# Nanobody mutations against an Enterococcus phage gp6-like head-tail connector protein

The target is the phage gp6-like head-tail connector protein from Enterococcus.

Target sequence: MNKEQANELATKELANFKKRMKIFGKSEDENLENILSASFMRINQLVGPYDANNDLNFIELVFERSRYAYNDSIEYFEGNFQSFILDYSLQNMIMDGD

Starting nanobody (the binder, numbered sequentially along the chain): QVQLQESGGGLVQPGGSLRLSCAASGSTSGIHLMGWYRQPPGKQREWVATILNIGLTAYADSVKGRFAISRDNAKNTVYLQMNDLKPEDTAVYYCNAQAGFRNSWGQGTQVTVSS

Folding the sequences together gives this model.
């Protein structure tokens, strides 16, 4: 996932993230988009590619990382979410013998 | 394009140990996990162990407590320490690396545990 792809996904998901965080108004939109974009790129590094056919767990990781970043707590995210990261990564392994 | 090369297989007695190595080369920056699979004689390939690039590990139930996977990120090399080997561990062991949607396999290394 490159930076332009992450920015596009961040813009697409901004409204959903704001609803989850109960953030109203537009004053923080640029900051929230930057946080979301960084989260899309980091989660892609941690668990592999975003898959539109199985995207709910990926988006959950993106939103939780973004919540930690918004609350100045980003250093705790990966440790607190180790089980989720591992379980999701194992679930999405390409297991065929080809 | 990721190339994988396994080494460390061989013949060992029950209760013995072996250490497998898998060196990754080529376009390795996108690898988010590596792991080991094995194919026993006359059986389908089965998962053995996985390690994420952040160091998290998982194991098949049949090898928990006996096998340990580790990674040297500087060398892009994954190891499988196999202890307390049993005849049922006899298989060709394959290294695997996943980068994006791409799945890369090594040629395999034979492990034989003779009773």
């Amino acid at each position: 996932m490159n930076k332009e792809q992450a920015n596009e996904l961040a813009t697409k998901e901004l409204a959903n993230f704001k609803k989850r965080m109960k953030i109203f108004g537009k004053s923080e939109d640029e900051n929230l988009e930057n946080i979301l974009s960084a989260s899309f790129m980091r989660i892609n590094q941690l668990v592999g590619p975003y898959d539109a056919n199985n995207d709910l767990n990926f988006i959950e990781l993106v939103f939780e990382r973004s919540r930690y970043a918004y609350n100045d707590s980003i250093e705790y995210f990966e440790g607190n979410f180790q089980s989720f990261i591992l379980d999701y990564s194992l679930q999405n392994m390409i297991m065929d013998g080809d | 394009q990721v190339q994988l090369q396994e080494s460390g297989g061989g013949l060992v007695q029950p209760g013995g140990s072996l250490r497998l190595s898998c060196a990754a080369s080529g376009s390795t920056s996108g690898i988010h996990l590596m792991g080991w699979y094995r194919q026993p004689p006359g059986k389908q390939r089965e998962w053995v162990a996985t390690i994420l690039n952040i160091g998290l590990t998982a194991y098949a139930d049949s090898v928990k407590g006996r096998f340990a996977i580790s990674r040297d990120n500087a060398k892009n090399t994954v190891y499988l320490q196999m202890n307390d080997l049993k005849p049922e561990d006899t298989a060709v062991y394959y290294c695997n690396a996943q980068a994006g949607f791409r799945n890369s396999w090594g040629q395999g290394t034979q492990v034989t545990v003779s009773s």

All structures and binding outcomes described here come from computation, and none has been measured.

## 1. Mutant N53Y/F101Y

Following N53Y/F101Y, the target is predicted to be bound about as well as by the starting design, which is the initial reference. In CDR2, N53 hydrogen-bonds to the backbone of target Q45, while Y53 both bonds to that residue and rests against it. In CDR3, Y101 keeps the phenylalanine's contact with target P49 and adds a hydrogen bond to the backbone of target Y50. The new contacts bring no net gain, perhaps because they largely replace interactions with water. Neither mutation is kept.

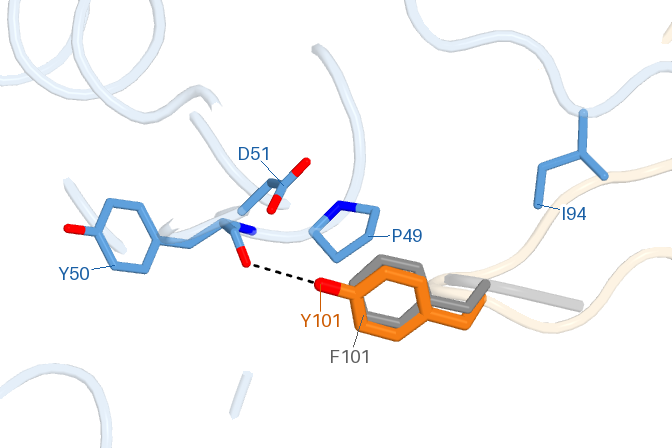
F101Y near target P49, Y50, D51 and I94, with the old side chain gray, the new one orange and target residues blue. Only one of the repeated predictions is pictured each time, with dashes for its possible hydrogen bonds; the text counts only contacts that most of the models share.

## 2. Mutant T50R/T57V

If T50R/T57V is tested, it is expected to come out far behind the reference. Both positions are in CDR2, where T50 sits against target L90 and M93, and T57 only grazes target L86. The mutant cannot be placed reliably on the target. A long, charged arginine seems poorly suited to the hydrophobic patch at position 50, although the valine may also contribute.

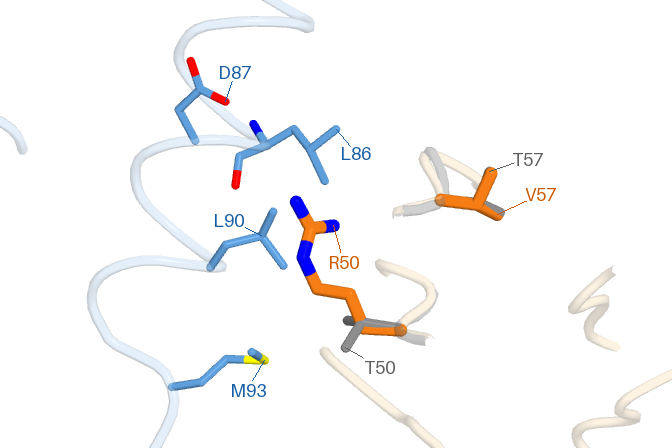
T50R/T57V, laid onto the reference pose, near target L86, D87, L90 and M93.

## 3. Mutant N53Y/R102S/N103S

The N53Y/R102S/N103S mutant is predicted to keep roughly the affinity of the reference. Y53 leans on target Q45 without the asparagine's hydrogen bond. In CDR3, position 102 only brushes target I94, whether it is arginine or serine. N103 contacts the same residue and bonds to its backbone, whereas S103 hardly reaches it. These interactions appear dispensable here, unless the tyrosine offsets their loss. The reference is unchanged.

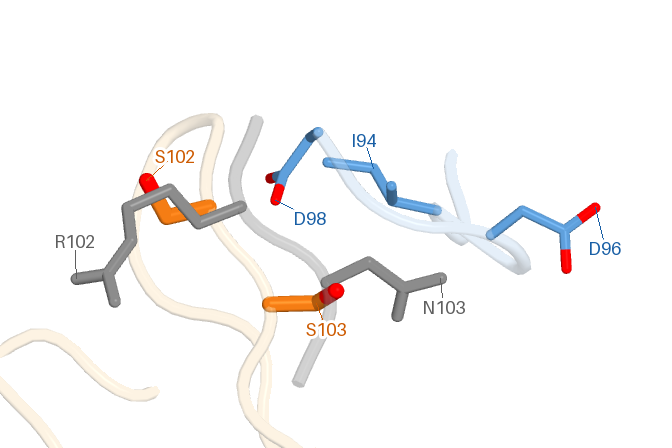
R102S and N103S near target I94, D96 and D98.

## 4. Mutant L33Y/N53S/R102K

L33Y/N53S/R102K in the binder produces looser predicted binding than the reference. In CDR1, Y33 retains the leucine's contact with target M93 and adds a hydrogen bond to the backbone of target I94. However, S53 loses the bond to target Q45, and K102 makes no lasting contact. Binder H32 also loses contact with target V47, and binder L52 with target I85. The larger ring at position 33 may displace its neighbors, but its effect cannot be separated from the others.

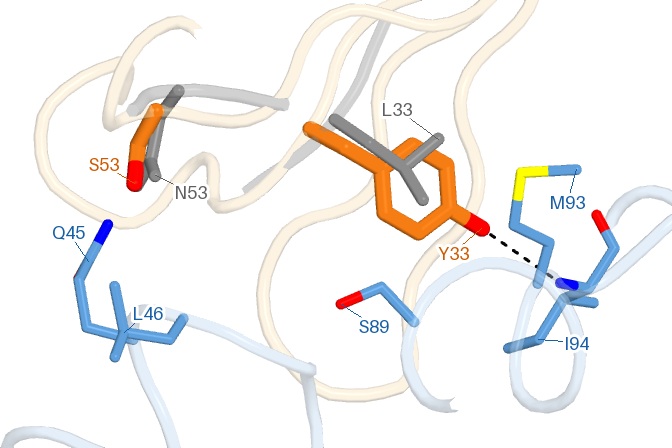
L33Y and N53S near target Q45, L46, S89, M93 and I94.

## 5. Mutant G100T/R102N

Engagement of the target by the G100T/R102N mutant is predicted to wane. In CDR3, G100 skims target P49 and I94, while T100 skims target N44 and P49. N102 lacks even the arginine's faint contact with target I94. The clearest loss falls between the two mutations, where binder F101 no longer rests on target P49. Glycine allows backbone angles that threonine disfavors, so a change in loop shape is a possible cause.

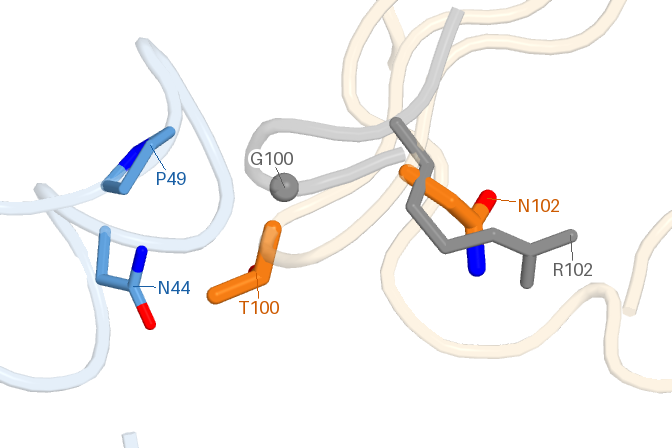
G100T/R102N near target N44 and P49.

## 6. Mutant L33N/T57Y

Engineered into the reference, L33N/T57Y greatly loosens predicted binding, and no dependable bound arrangement emerges. L33N puts a polar amide where leucine meets target M93, while T57Y introduces a large ring at a position that scarcely reaches target L86. Loss of the hydrophobic contact with the methionine is a plausible cause, though disturbance of CDR2 by the tyrosine is not excluded.

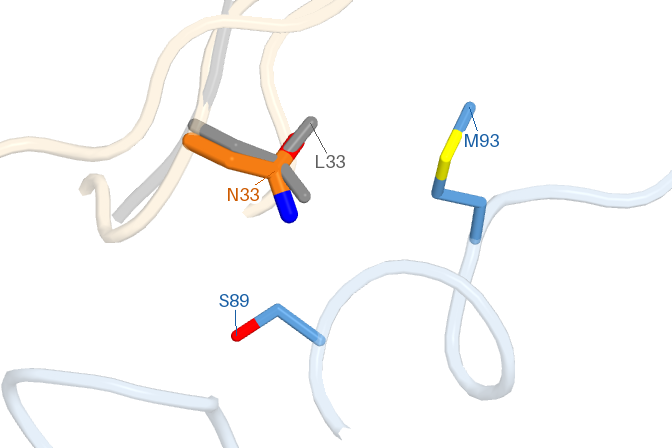
L33N near target S89 and M93.

## 7. Mutant N53Y

Following N53Y alone, the target is predicted to be bound about as well as by the reference. The tyrosine lies against target Q45 and hydrogen-bonds to it, replacing the asparagine's bond to its backbone. Meanwhile, the adjacent binder L52 loses contact with target I85. Gain and loss may cancel, and the mutation is not kept at this stage.

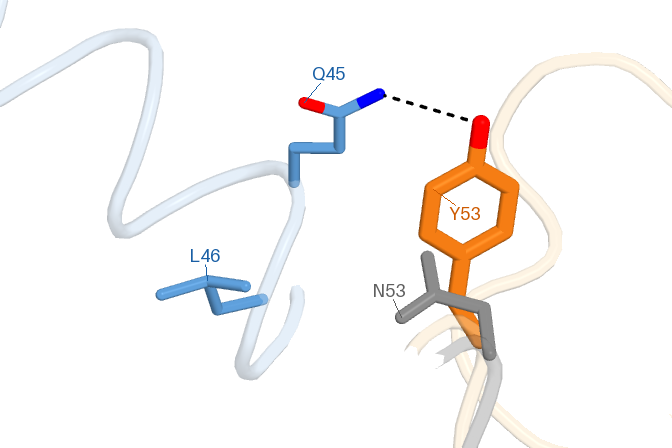
N53Y near target Q45 and L46.

## 8. Mutant T50V/L56R/A58I

If T50V/L56R/A58I is tested, it is expected to fall far behind the reference. All these CDR2 residues face one target helix: T50 meets target L90 and M93, L56 meets target Q82 and L86, and A58 meets target L90. The mutant has no well-defined position on the target. Charge at 56, crowding at 58 and removal of the hydroxyl at 50 are all possible explanations.

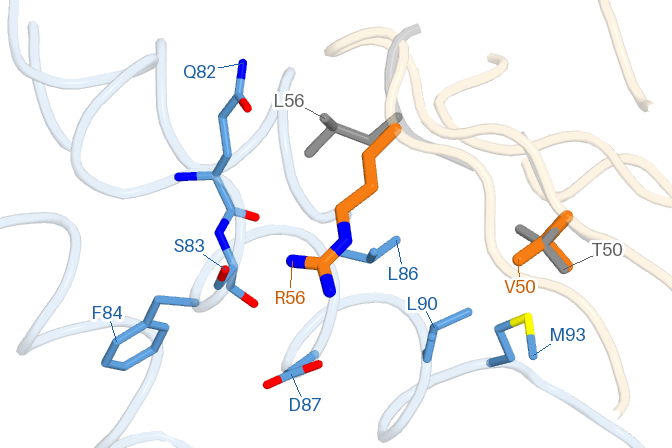
T50V and L56R, laid onto the reference pose, near target Q82, L86, L90 and M93.

## 9. Mutant I54N

The I54N mutant is predicted to retain about the affinity of the reference. In CDR2, I54 contacts target L46 and I85. The asparagine stays against target L46 and hydrogen-bonds to target E78, while binder L56 picks up the contact with target I85. The site appears to border both hydrophobic and polar surface, so either kind of side chain finds a partner. The starting design remains the reference.

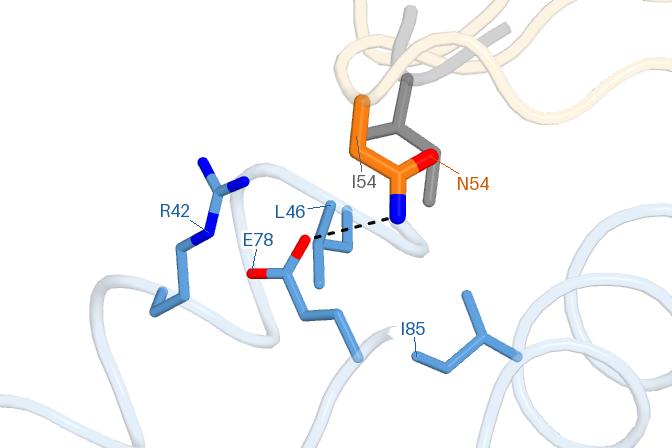
I54N near target R42, L46, E78 and I85.

## 10. Mutant T50V/A58E/N103D

T50V/A58E/N103D in the binder produces much looser predicted binding than the reference, with no credible model of the complex. E58 brings a negative charge to the position facing target L90, and D103 brings another to the position that bonds to the backbone of target I94. Either could be costly to remove from water. T50V, facing target L90 and M93, is shared with mutant 8 and also remains a suspect.

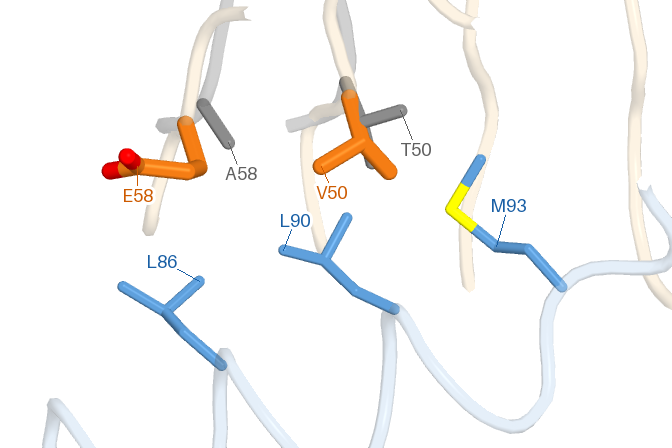
T50V and A58E near target L86, L90 and M93.

## 11. Mutant N96W

Engagement of the target by the N96W mutant is predicted to intensify. N96, at the base of CDR3, makes no persistent contact with the target. The tryptophan reaches target M93 and hydrogen-bonds to the backbone of target I94, and binder Q98 gains a bond to the backbone of target N92. The indole probably fills unused space, offering a flat hydrophobic face to the methionine and an NH group to the backbone. This mutant becomes the reference.

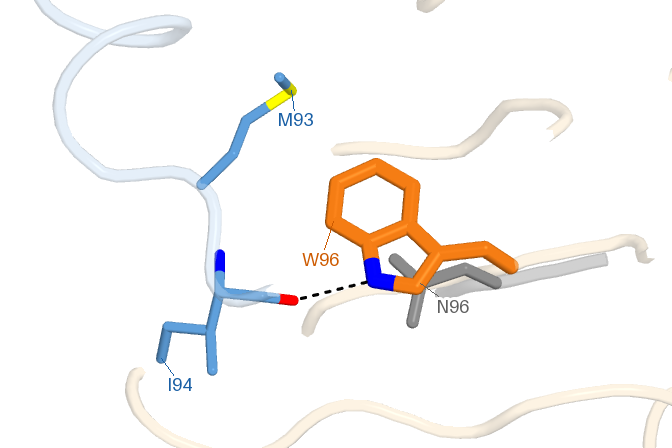
N96W near target M93 and I94.

## 12. Mutant N53D/L56F

Engineered into the new reference, N53D/L56F sharply loosens predicted binding and leaves the binder's placement unresolved. Aspartate is about the size of asparagine, but it is charged and lacks the amide NH2 that could donate a bond to the backbone of target Q45. L56F sets a rigid ring against the target helix bearing Q82 and L86. This pair alone does not show which change matters more.

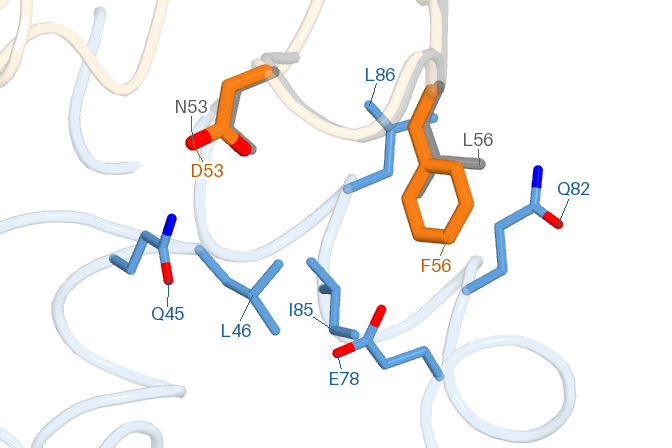
N53D/L56F near target Q45, L46, E78, Q82, I85 and L86.

## 13. Mutant I54N/T57A/N103S

Following I54N/T57A/N103S, the target is predicted to be bound better than by the reference. N54 keeps the isoleucine's contact with target L46 and adds the hydrogen bond to target E78. A57, like the threonine, only grazes target L86. In the reference, N103 bonds along the target backbone from I94 to G97 and rests against target I94; S103 retains just the bonds to target I94 and D96.

Elsewhere, binder L56 gains target I85, but binder L52 and L56 both lose target L86, and framework W47 loses target M93. These mixed changes do not readily explain the gain. I54N and N103S each appeared in an earlier mutant that made no difference, so the benefit may depend on T57A, on the combination or on W96. All three mutations enter the reference.

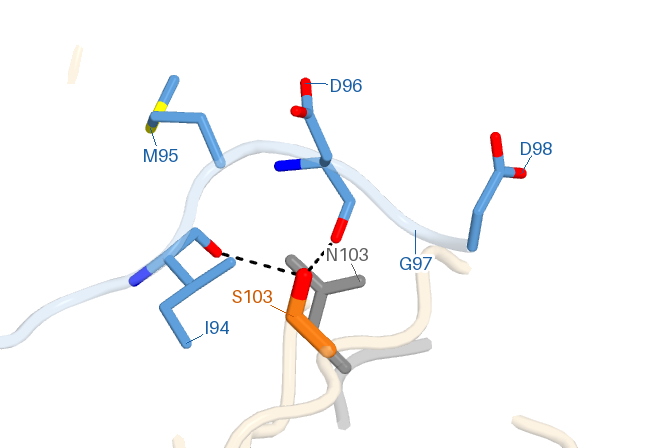
N103S near target I94, M95, D96, G97 and D98.

## 14. Mutant H32W/N53Y

If H32W/N53Y is tested, it is expected to come out ahead of the reference. In CDR1, H32 contacts target V47 and G48. The larger W32 keeps these and extends to target P49, S89 and N92, bridging a loop and a helix. Y53 again lies against target Q45 and bonds to it. Binder L33 recovers contact with target M93, and binder L52 with target I85 and L86.

The tryptophan is the likelier source of the gain, since N53Y alone was neutral. That comparison used an earlier reference, however, and H32W is not examined alone. Both mutations are carried forward.

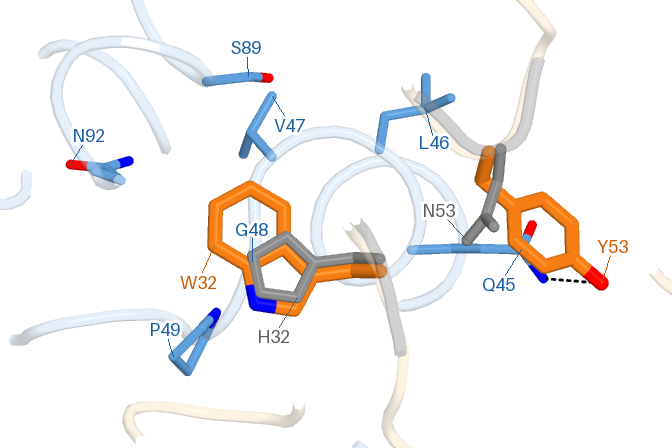
H32W/N53Y near target Q45, V47, G48, P49, S89 and N92.

## 15. Mutant L33F/F101L

The L33F/F101L mutant is predicted to lose much of the reference's affinity. F33 reaches beyond target M93 to target V47, S89 and N92, and L101 keeps the phenylalanine's contacts with target P49 and I94. Binder T50, however, loses target L90. The contacts alone do not account for so large a drop. F33 may compete for the surface already covered by binder W32, or the smaller L101 may fit less closely.

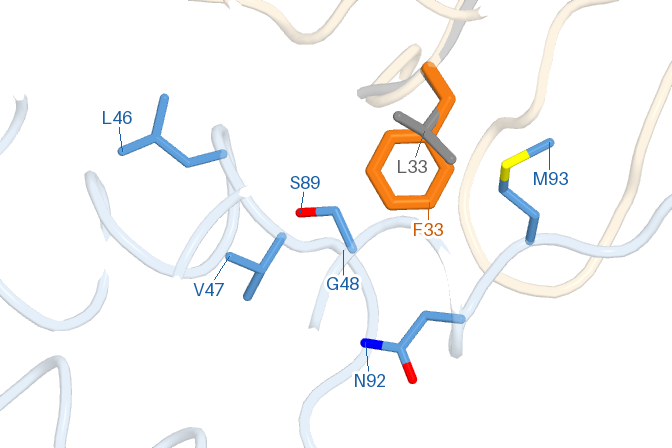
L33F near target V47, S89, N92 and M93.

## 16. Mutant L52H

L52H in the binder produces far looser predicted binding than the reference, and no trustworthy bound structure is obtained. L52, in CDR2, nestles against target I85, L86 and S89. A flat, polar imidazole probably matches this largely hydrophobic helix face poorly and may be buried without suitable hydrogen-bond partners. As the only mutation, it marks L52 as a key position.

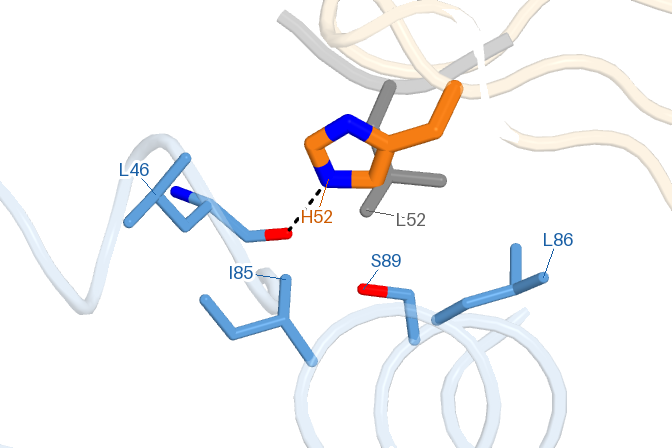
L52H near target L46, I85, L86 and S89.

## 17. Mutant W32H/Y53I/N54I

Engagement of the target by the W32H/Y53I/N54I mutant is predicted to wane. H32 contacts target V47 and G48 and bonds to the V47 backbone, but gives up target P49, S89 and N92. I53 touches target Q45 and L46 without the tyrosine's hydrogen bond, and I54 keeps target L46 but cannot bond to target E78. Binder L33 also loses target M93, and binder L56 loses target I85. The result is consistent with a benefit from W32 and the polar CDR2 contacts, without distinguishing between them.

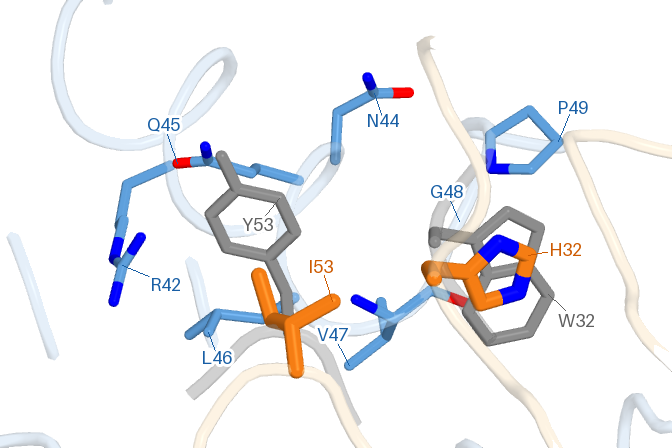
W32H and Y53I near target Q45, L46, V47, G48 and P49.

## 18. Mutant Y53D

Engineered into the reference, Y53D greatly loosens predicted binding, and the mutant finds no convincing position on the target. Aspartate removes the ring and hydroxyl with which Y53 engages target Q45. Because the similarly sized asparagine was tolerated in earlier references, the negative charge is a likelier cause than the lost bulk. The result also suggests that D53 could account for the outcome of mutant 12.

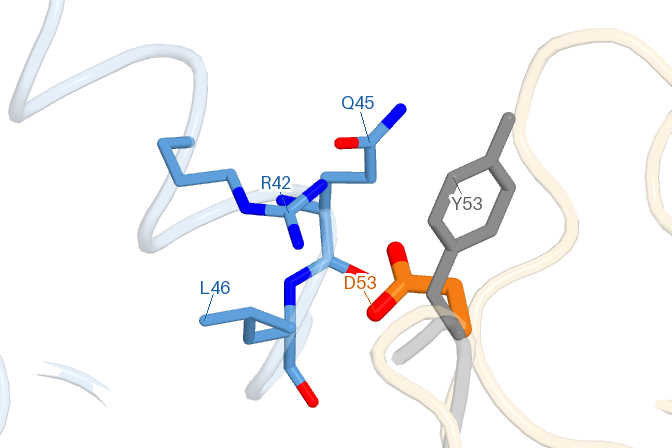
Y53D, laid onto the reference pose, near target R42, Q45 and L46.

## What the target favors in a binder

The best design is mutant 14, which carries H32W/N53Y/I54N/T57A/N96W/N103S. It is predicted to bind far better than the starting nanobody, and its interface is modelled with confidence.

Final sequence: QVQLQESGGGLVQPGGSLRLSCAASGSTSGIWLMGWYRQPPGKQREWVATILYNGLAAYADSVKGRFAISRDNAKNTVYLQMNDLKPEDTAVYYCWAQAGFRSSWGQGTQVTVSS

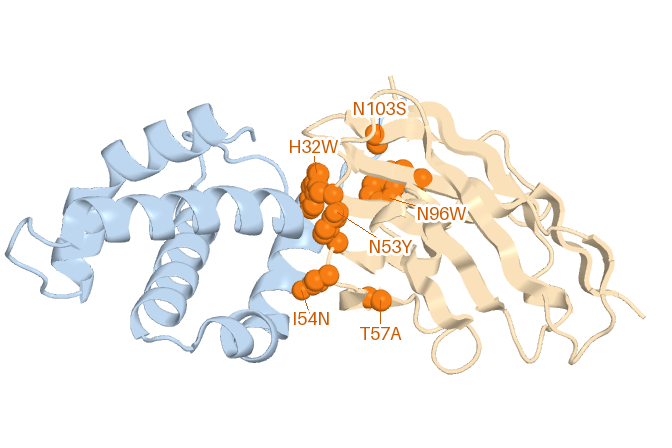
The final complex, with the target pale blue, the binder pale orange and side chains that differ from the start shown as orange spheres.

The predictions favor compact, uncharged side chains against the target's hydrophobic helix face. Binder L52 covers target I85, L86 and S89, with L56 alongside at target Q82 and I85. Binder T50 and A58 meet target L90, while T50 and L33 meet target M93. The case for leucine at 52 is the most direct. Every mutant altering 33, 50, 56 or 58 is also predicted to bind worse, though each carries other mutations.

Large aromatic residues are favored where there is room to reach more of the target. Binder W96 engages target M93 and the I94 backbone, and its predicted benefit is seen in isolation. Binder W32 spans target V47 to P49, S89 and N92. Binder F101 rests on target P49 and I94, and framework Y37 and W105 flank target M95.

Neutral hydrogen-bonding groups suit the polar sites: binder Y53 with target Q45, binder N54 with target E78, and binder Q98 and S103 with the target backbone around N92 and I94. Alone, N53Y and I54N leave predicted binding about the same, so an added bond or contact does not guarantee a gain.

The predictions argue most clearly against histidine at binder position 52 and aspartate at 53. With less certainty, they disfavor charge at 50, 56 and 58, aromatic or polar replacements for L33, larger residues at 57, and replacement of G100.